Side-chain changes in an antibody Fv modelled against a YhcH/YjgK/YiaL family protein

The target was a YhcH/YjgK/YiaL family protein from Muribaculaceae, possibly a single domain of it: MIIGKLSDTQSVERLHPLFRDAFEWLRANAATAHVAGISPVVLKEGKLWANVETPQMKAREEQVLEVHRKYIDIHVPVDKVEVMGYLPTSSLKQVREAYDANRDIAFYTDAPMAYVTIQPGEFAIVTPEDAHAPIIGEGEVKKICVKVECGY

The starting Fv was: VH: EVQLVESGGGLVQPGGSLRLSCAASGFNILQYSIHWVRQAPGKGLEWVASIGRLQRSTSYADSVKGRFTISADTSKNTAYLQMNSLRAEDTAVYYCARERGYSQYNPRDVYFDYWGQGTLVTVSS VL: DIQMTQSPSSLSASVGDRVTITCRASQSVGGSSVAWYQQKPGKAPKLLIYSTSKLQSGVPSRFSGSRSGTDFTLTISSLQPEDFATYYCQQYFLNPGVTFGQGTKVELK

Structure prediction before any mutation:
Amino acid sequence: MIIGKLSDTQSVERLHPLFRDAFEWLRANAATAHVAGISPVVLKEGKLWANVETPQMKAREEQVLEVHRKYIDIHVPVDKVEVMGYLPTSSLKQVREAYDANRDIAFYTDAPMAYVTIQPGEFAIVTPEDAHAPIIGEGEVKKICVKVECGY
Amino acid sequence: EVQLVESGGGLVQPGGSLRLSCAASGFNILQYSIHWVRQAPGKGLEWVASIGRLQRSTSYADSVKGRFTISADTSKNTAYLQMNSLRAEDTAVYYCARERGYSQYNPRDVYFDYWGQGTLVTVSS
Amino acid sequence: DIQMTQSPSSLSASVGDRVTITCRASQSVGGSSVAWYQQKPGKAPKLLIYSTSKLQSGVPSRFSGSRSGTDFTLTISSLQPEDFATYYCQQYFLNPGVTFGQGTKVELK
Repeated sequence: MIIGKLSDTQSVERLHPLFRDAFEWLRANAATAHVAGISPVVLKEGKLWANVETPQMKAREEQVLEVHRKYIDIHVPVDKVEVMGYLPTSSLKQVREAYDANRDIAFYTDAPMAYVTIQPGEFAIVTPEDAHAPIIGEGEVKKICVKVECGY
Repeated sequence: EVQLVESGGGLVQPGGSLRLSCAASGFNILQYSIHWVRQAPGKGLEWVASIGRLQRSTSYADSVKGRFTISADTSKNTAYLQMNSLRAEDTAVYYCARERGYSQYNPRDVYFDYWGQGTLVTVSS
Repeated sequence: DIQMTQSPSSLSASVGDRVTITCRASQSVGGSSVAWYQQKPGKAPKLLIYSTSKLQSGVPSRFSGSRSGTDFTLTISSLQPEDFATYYCQQYFLNPGVTFGQGTKVELK
């Protein structure tokens, strides 16, 4: 899992060929994306898109770990702090719901090893090796999650 | 205005094939999952197939796996259901429906906010 | 396989009656939600209730949805002539996906 600022992504952009496009879009659009009411925003069909949502956040004890297999996530809270739980995927032992290829998701009841705070203007990258428990907090959050095809 | 219009239904013999179309207007089908739901005469609703938004993953009911293929043409804003090796039990009105409510944070909150008027498929010798 | 059971399968009621329809899945998973649809003869289904209890735009407030444990309920507080129809519940499960109840027919007494 990688956490950083949207203004400071040069090193991170070298880790995946689509990350430059993702972070360029995020810098230009994250502050205003919810105004248009469009979700998803497709950047490259099948490879890169942004989910633009305003979810109700959950109490820490209500949220569970999730894992993806096909896509990397870039999580960007827009208007308030998000807390995210973390555990390496290789440490997972307690399946809640088996992997669904149509949703690219599985759920686990294992306890996170850490909780991180993500501020507006920051991001968290999670890969298939990173189980994460997103949207921990109070009330609704304007949230962007960019999905990036794995590989290369 | 959001609309879905099915076409391509008709009378076909057992073992035959039909291709159904679902023409969408008022929204971009790339951004939504599209489903086929059928209803045999006097019976309830039965889910048949789906094509996912974006990556266009597909899913099928066990009763149609290997015989039916769902696809989409984004440039025509149209989804398709290719039905092969048709059987009498495939006789139904076929609806296409737009999925709404899927959220990456609430993956079970899925519902269909728009439906087409349906197209009748009759499989009879 | 997960099955959805609606109760009752049919009912007869008069205008003004309170009608209650229940939907239960054969397996329960935490965080489940239900949608409710109305279907009149020869017409496509129409969404009434989404996210268990939220009223779709343009649907009269006499329709409501609720949950008690593993049971989901559609209620019509005062049945109107246009409400005689068949009603379906629907859930989504990560495996196997979209699942409908068998339907409940509401008929004029």

The site combined target strand residues, including W49, N51, E53, F107 and K143, with loop residues such as P40, E45, P55 and the stretch from R96 to R103. Heavy-chain CDR-H1 and CDR-H2 lay near P40, E45 and W49, CDR-H3 crossed the strands, and the light chain met the loop around D100. All structures and binding outcomes here were computed, not measured. Numbering is sequential along each chain.

The first candidate carried heavy-chain Q31→L, at a CDR-H1 position with no persistent target contact. If tested, it should come out ahead of the starting design. Leucine grazed target P40 and V42, and probably suited this nonpolar patch better than an amide did, although a few contacts elsewhere lapsed. It became the current lead.

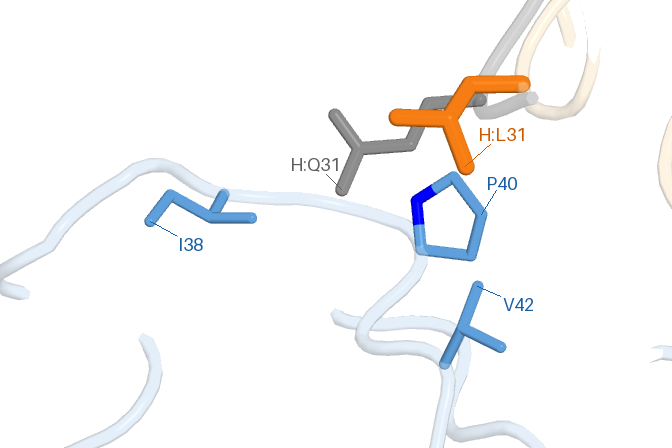
Heavy-chain Q31→L near target I38, P40 and V42, with the old side chain gray, the new one orange and target residues blue. In every panel, a dashed line is a polar contact in that particular model; the text counts only contacts that most of the models share.

Light-chain Y92→N replaced a CDR-L3 tyrosine that hydrogen-bonded to target D100 and rested against R103. The change was predicted to weaken binding and was dropped. Asparagine, presumably too short, kept neither contact, and light-chain L94 lost touch with target D100 and F107.

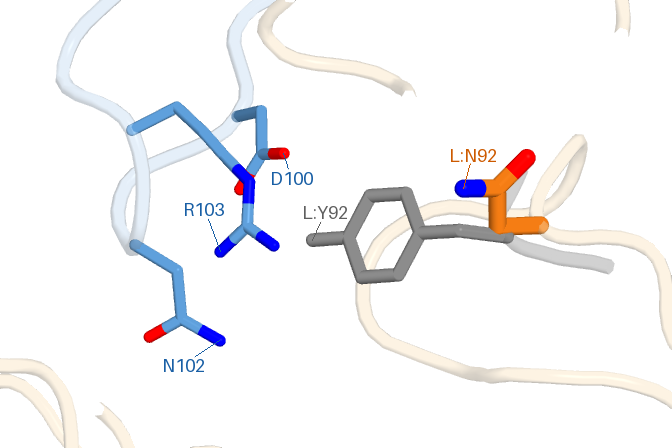
Light-chain Y92→N beside target D100, N102 and R103.

Heavy-chain R53→G removed a CDR-H2 side chain that lay against target P40 and hydrogen-bonded to N51. The modelled outcome was a large loss, and the lead stood. No reliable pose emerged, so any explanation is tentative: glycine may have left a gap or made the loop too flexible.

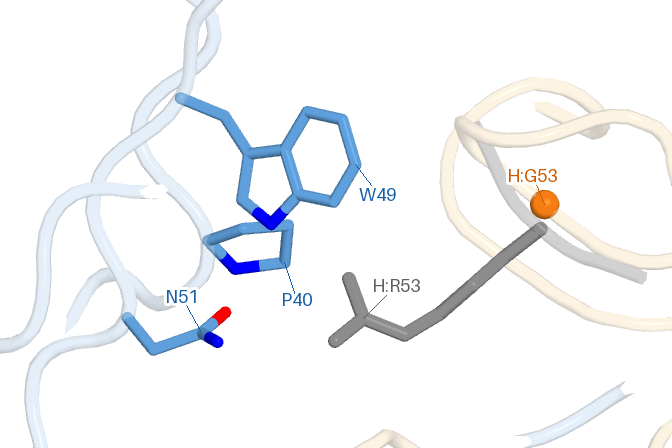
Heavy-chain R53→G, laid onto the earlier pose, with target P40, W49 and N51.

Heavy-chain Y105→E altered a CDR-H3 residue that contacted target E53, P55 and I135. This candidate should fall behind the current lead if tested, and was set aside. Glutamate formed a salt bridge with target K143 but came close to the like-charged E82, while heavy-chain Q104 lost its hydrogen bond to N51. The new ion pair apparently did not repay these costs and the missing ring.

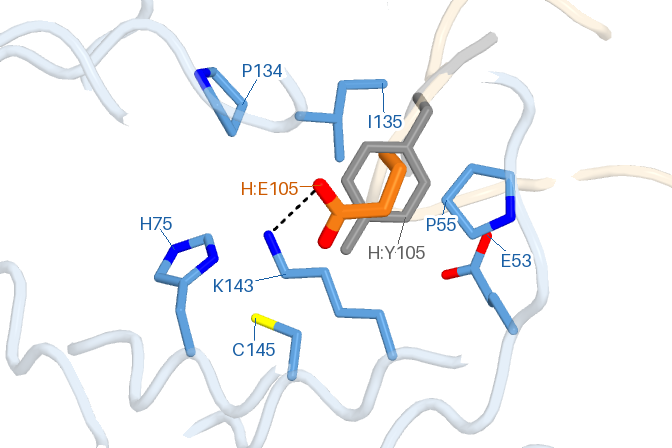
Heavy-chain Y105→E among target E53, P55, I135 and K143.

Heavy-chain Y105→F removed only the hydroxyl from that ring. Predicted binding became much weaker, and the change was rejected. Phenylalanine kept the old contacts and added target K143 and C145, but the pose shifted, separating heavy-chain L30, R53 and L54 from target E45, N51 and P40, respectively. The loss may have reflected that shift more than the local chemistry.

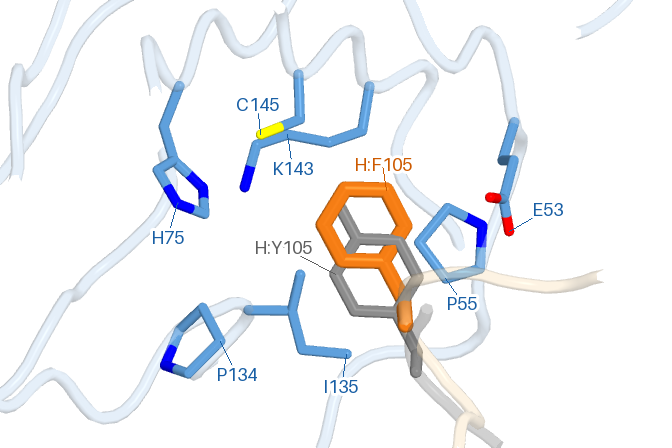
Heavy-chain Y105→F with target E53, P55, I135, K143 and C145.

Heavy-chain L31→H exchanged the leucine that brushed target P40 and V42. The computed result was a large loss of engagement, so leucine stayed. Histidine sat against V42. A polar ring may suit this patch poorly, but the contacts did not explain the size of the effect.

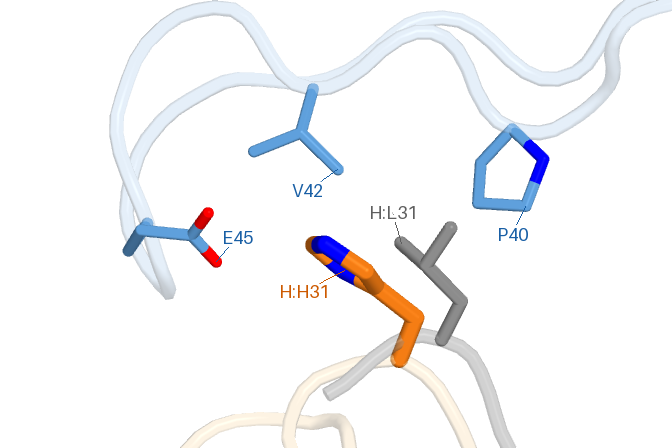
Heavy-chain L31→H near target P40, V42 and E45.

Heavy-chain Q104→M changed a CDR-H3 residue that touched target C145 and hydrogen-bonded to N51 and, through the backbone, to E53. In a test it should be about level with the current lead, which was retained. Methionine preserved the backbone bond and nestled against N51 and C145, so packing perhaps compensated for the missing amide.

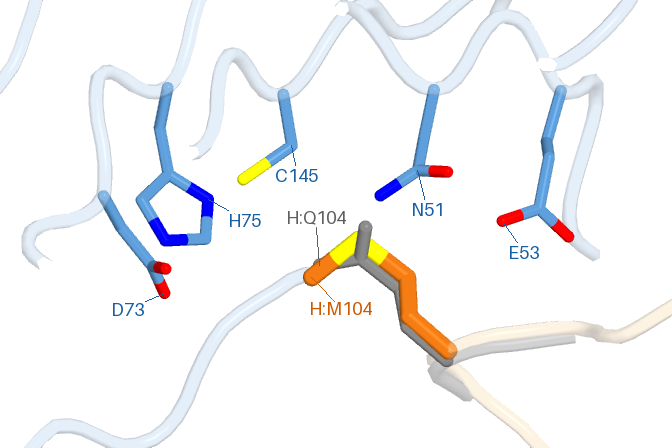
Heavy-chain Q104→M with target N51, E53 and C145.

Heavy-chain G52→N in CDR-H2 and light-chain S33→G in CDR-L1 were made together, where neither residue had a lasting target contact. The pair was predicted to strengthen binding and became the current lead. Neither new residue engaged the target, but heavy-chain R53 traded its N51 hydrogen bond for a salt bridge with E45, heavy-chain L30 and L31 settled against V42 and P40, and heavy-chain S57 lost a bond to N102. An indirect effect on loop shape was plausible, though neither change could be credited alone.

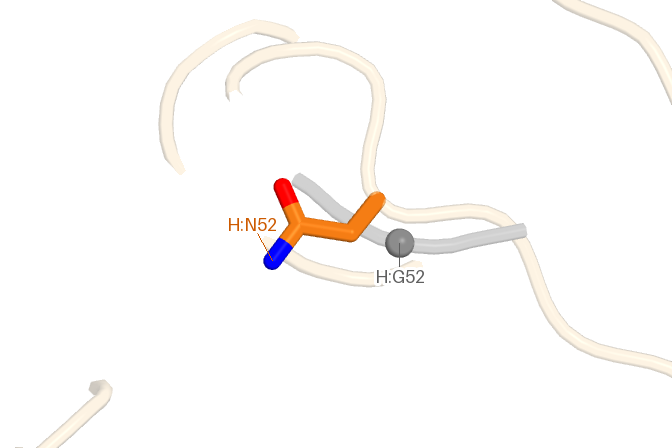
Heavy-chain G52→N, with no target residue close enough to be drawn.

Heavy-chain Y105→F was tried again on this lead, where tyrosine contacted target E53, P55, I135 and K143. Modelled engagement was essentially unchanged, and tyrosine stayed. Phenylalanine reproduced those contacts, suggesting that the ring did most of the work and that tolerance for losing the hydroxyl depended on the surrounding sequence.

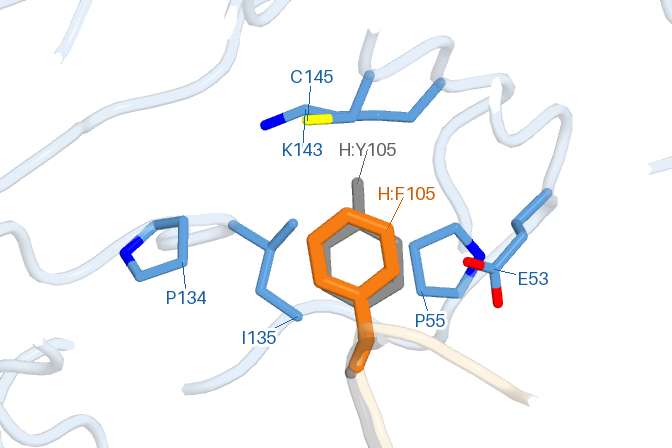
Heavy-chain Y105→F beside target E53, P55, I135 and K143.

Heavy-chain Y102→S shortened a CDR-H3 residue that only skimmed target N51 and E53. If tested, it should roughly match the current lead, and it was not adopted. Serine made no consistent contact, implying that the ring had contributed little.

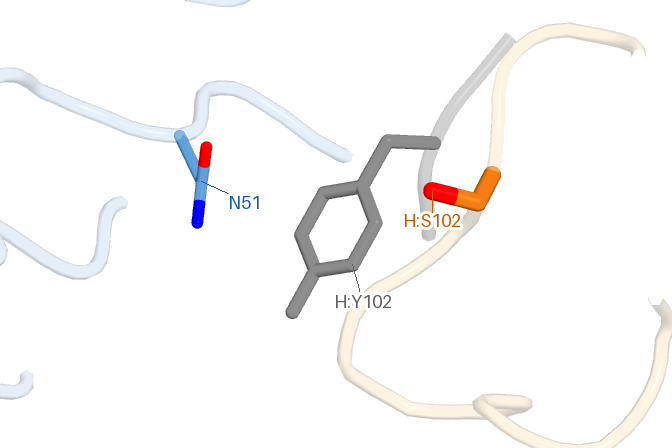
Heavy-chain Y102→S near target N51.

Heavy-chain L54→D replaced a CDR-H2 leucine seated against target P40, V42 and W49. The change was predicted to make binding far weaker and was discarded. Aspartate held none of these contacts and the pose moved, breaking the salt bridges from heavy-chain R53 and R56 to target E45 and E149. A carboxylate was probably costly to bury against this hydrophobic surface.

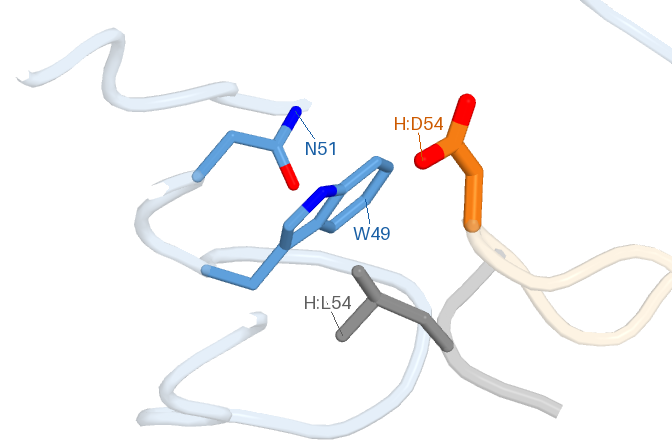
Heavy-chain L54→D with target W49 and N51, the old binder laid onto the new pose.

Heavy-chain Q104→Y revisited the glutamine that engaged target N51, E53 and C145. The computed outcome was no appreciable change, and the lead stood. Tyrosine kept the E53 backbone bond and reached a polar cluster, hydrogen-bonding to target E66, H68, D73 and H132. The N51 bond disappeared, as did a contact between heavy-chain Q55 and target Y71. These losses, or the cost of stripping water from the cluster, may have cancelled the gains.

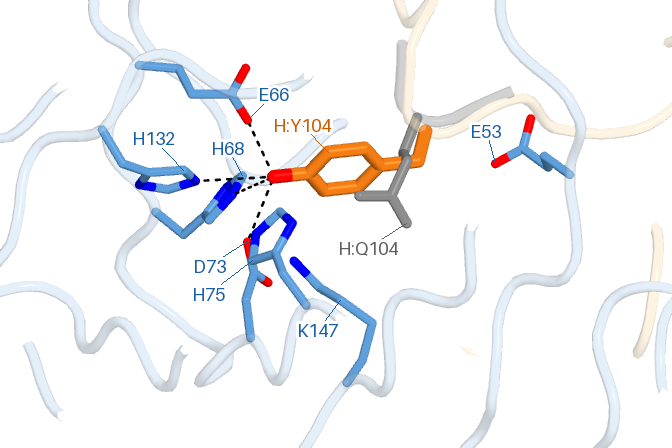
Heavy-chain Q104→Y among target E53, E66, H68, D73, H75 and H132.

Heavy-chain R53→H replaced the arginine now paired with target E45. This candidate should come out about even with the current lead, so arginine remained. Histidine only grazed E45, while heavy-chain R56 gained a hydrogen bond to the E45 backbone. Alongside the glycine result from an earlier lead, this suggested that having a sizeable side chain mattered more than the salt bridge.

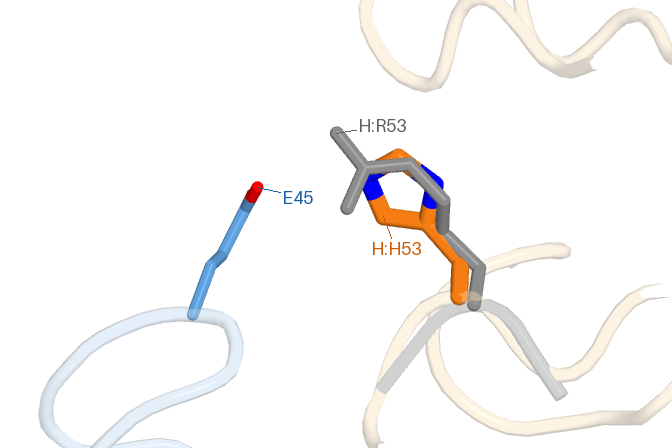
Heavy-chain R53→H beside target E45.

Heavy-chain G101→Q added a side chain at a CDR-H3 position that had no stable target contact. It was predicted to make binding stronger and became the current lead. Glutamine hydrogen-bonded to the backbone of target S39, and probably helped by adding an anchor without displacing others.

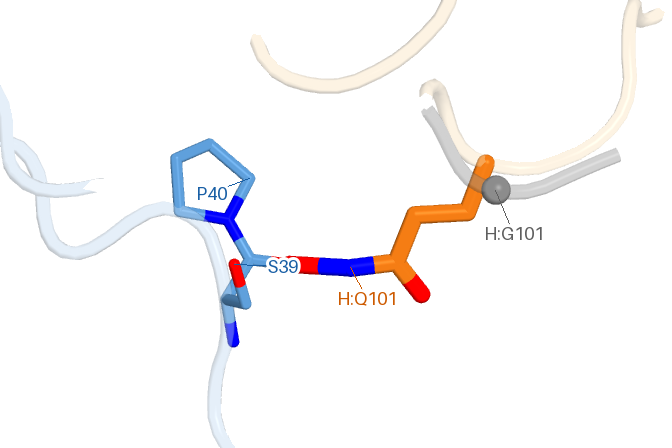
Heavy-chain G101→Q near target S39 and P40.

Heavy-chain R108→K altered a CDR-H3 residue that formed a salt bridge with target E97 while lying near the like-charged R96. Modelled engagement showed no clear change, and arginine was kept. Lysine retained both the bridge and the proximity to R96, so either cation seemed adequate.

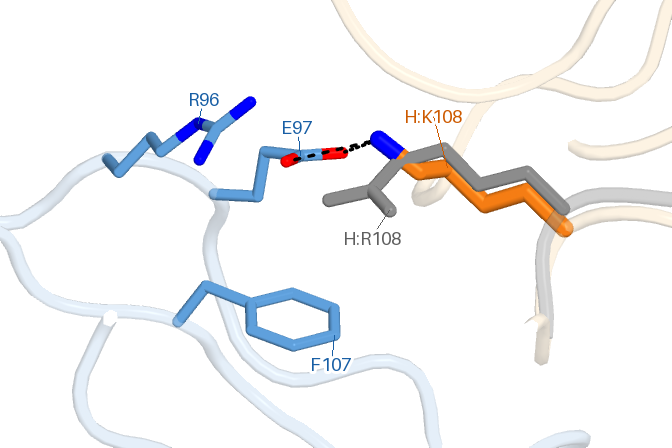
Heavy-chain R108→K with target R96, E97 and F107.

Heavy-chain Y102→R replaced a tyrosine that, in this lead, leaned on target R103. If tested, it should be roughly level with the current lead, and it was not carried forward. Arginine also lay against R103 despite their shared charge. As with serine, the position appeared permissive.

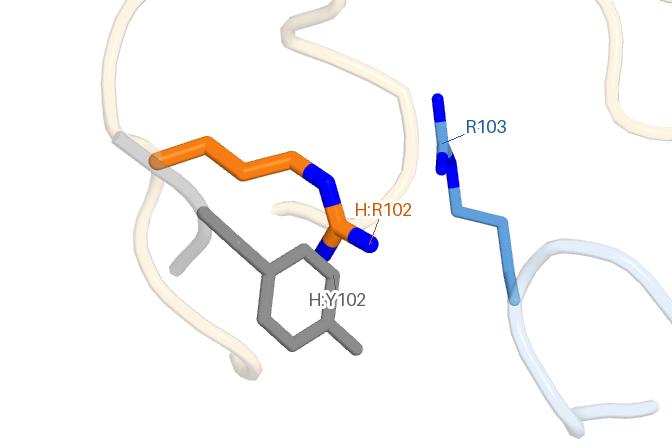
Heavy-chain Y102→R beside target R103.

The best design combined heavy-chain Q31→L, G52→N and G101→Q with light-chain S33→G. Its interface was modelled with confidence, and it was predicted to bind far better than the starting Fv.

Its sequence was: VH: EVQLVESGGGLVQPGGSLRLSCAASGFNILLYSIHWVRQAPGKGLEWVASINRLQRSTSYADSVKGRFTISADTSKNTAYLQMNSLRAEDTAVYYCARERQYSQYNPRDVYFDYWGQGTLVTVSS VL: DIQMTQSPSSLSASVGDRVTITCRASQSVGGSGVAWYQQKPGKAPKLLIYSTSKLQSGVPSRFSGSRSGTDFTLTISSLQPEDFATYYCQQYFLNPGVTFGQGTKVELK

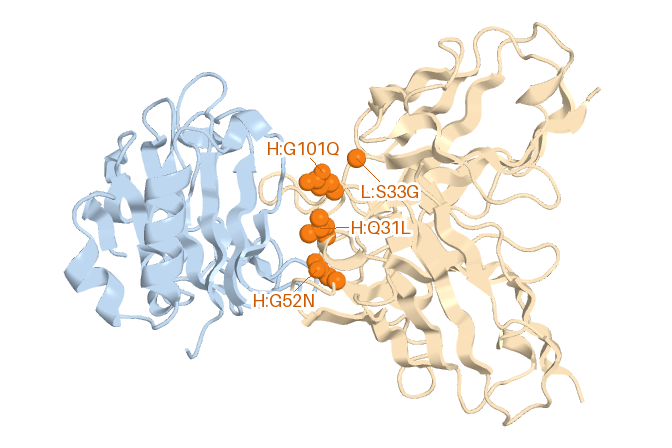
The whole final complex, with the target pale blue, the binder pale orange and side chains that differ from the start as orange spheres.

Overall, the predictions favored nonpolar cover for target P40, V42 and W49, supplied by leucines at heavy-chain 31 and 54. They also favored an aromatic ring at heavy-chain 105 against target P55 and I135, with tyrosine the safer choice, a glutamine at heavy-chain 101 reaching the S39 backbone, and a tyrosine at light-chain 92 reaching D100. Heavy-chain N52 and light-chain G33 were supported only as a pair.

Heavy-chain 53 accepted arginine or histidine, 108 either arginine or lysine opposite target E97, and 102 varied side chains. Heavy-chain 104 accepted glutamine, methionine or tyrosine, each preserving the backbone bond to target E53, and extra hydrogen bonds there brought no predicted gain. The models argued against acidic residues at heavy-chain 54 and 105, histidine at heavy-chain 31, glycine at heavy-chain 53 and asparagine at light-chain 92.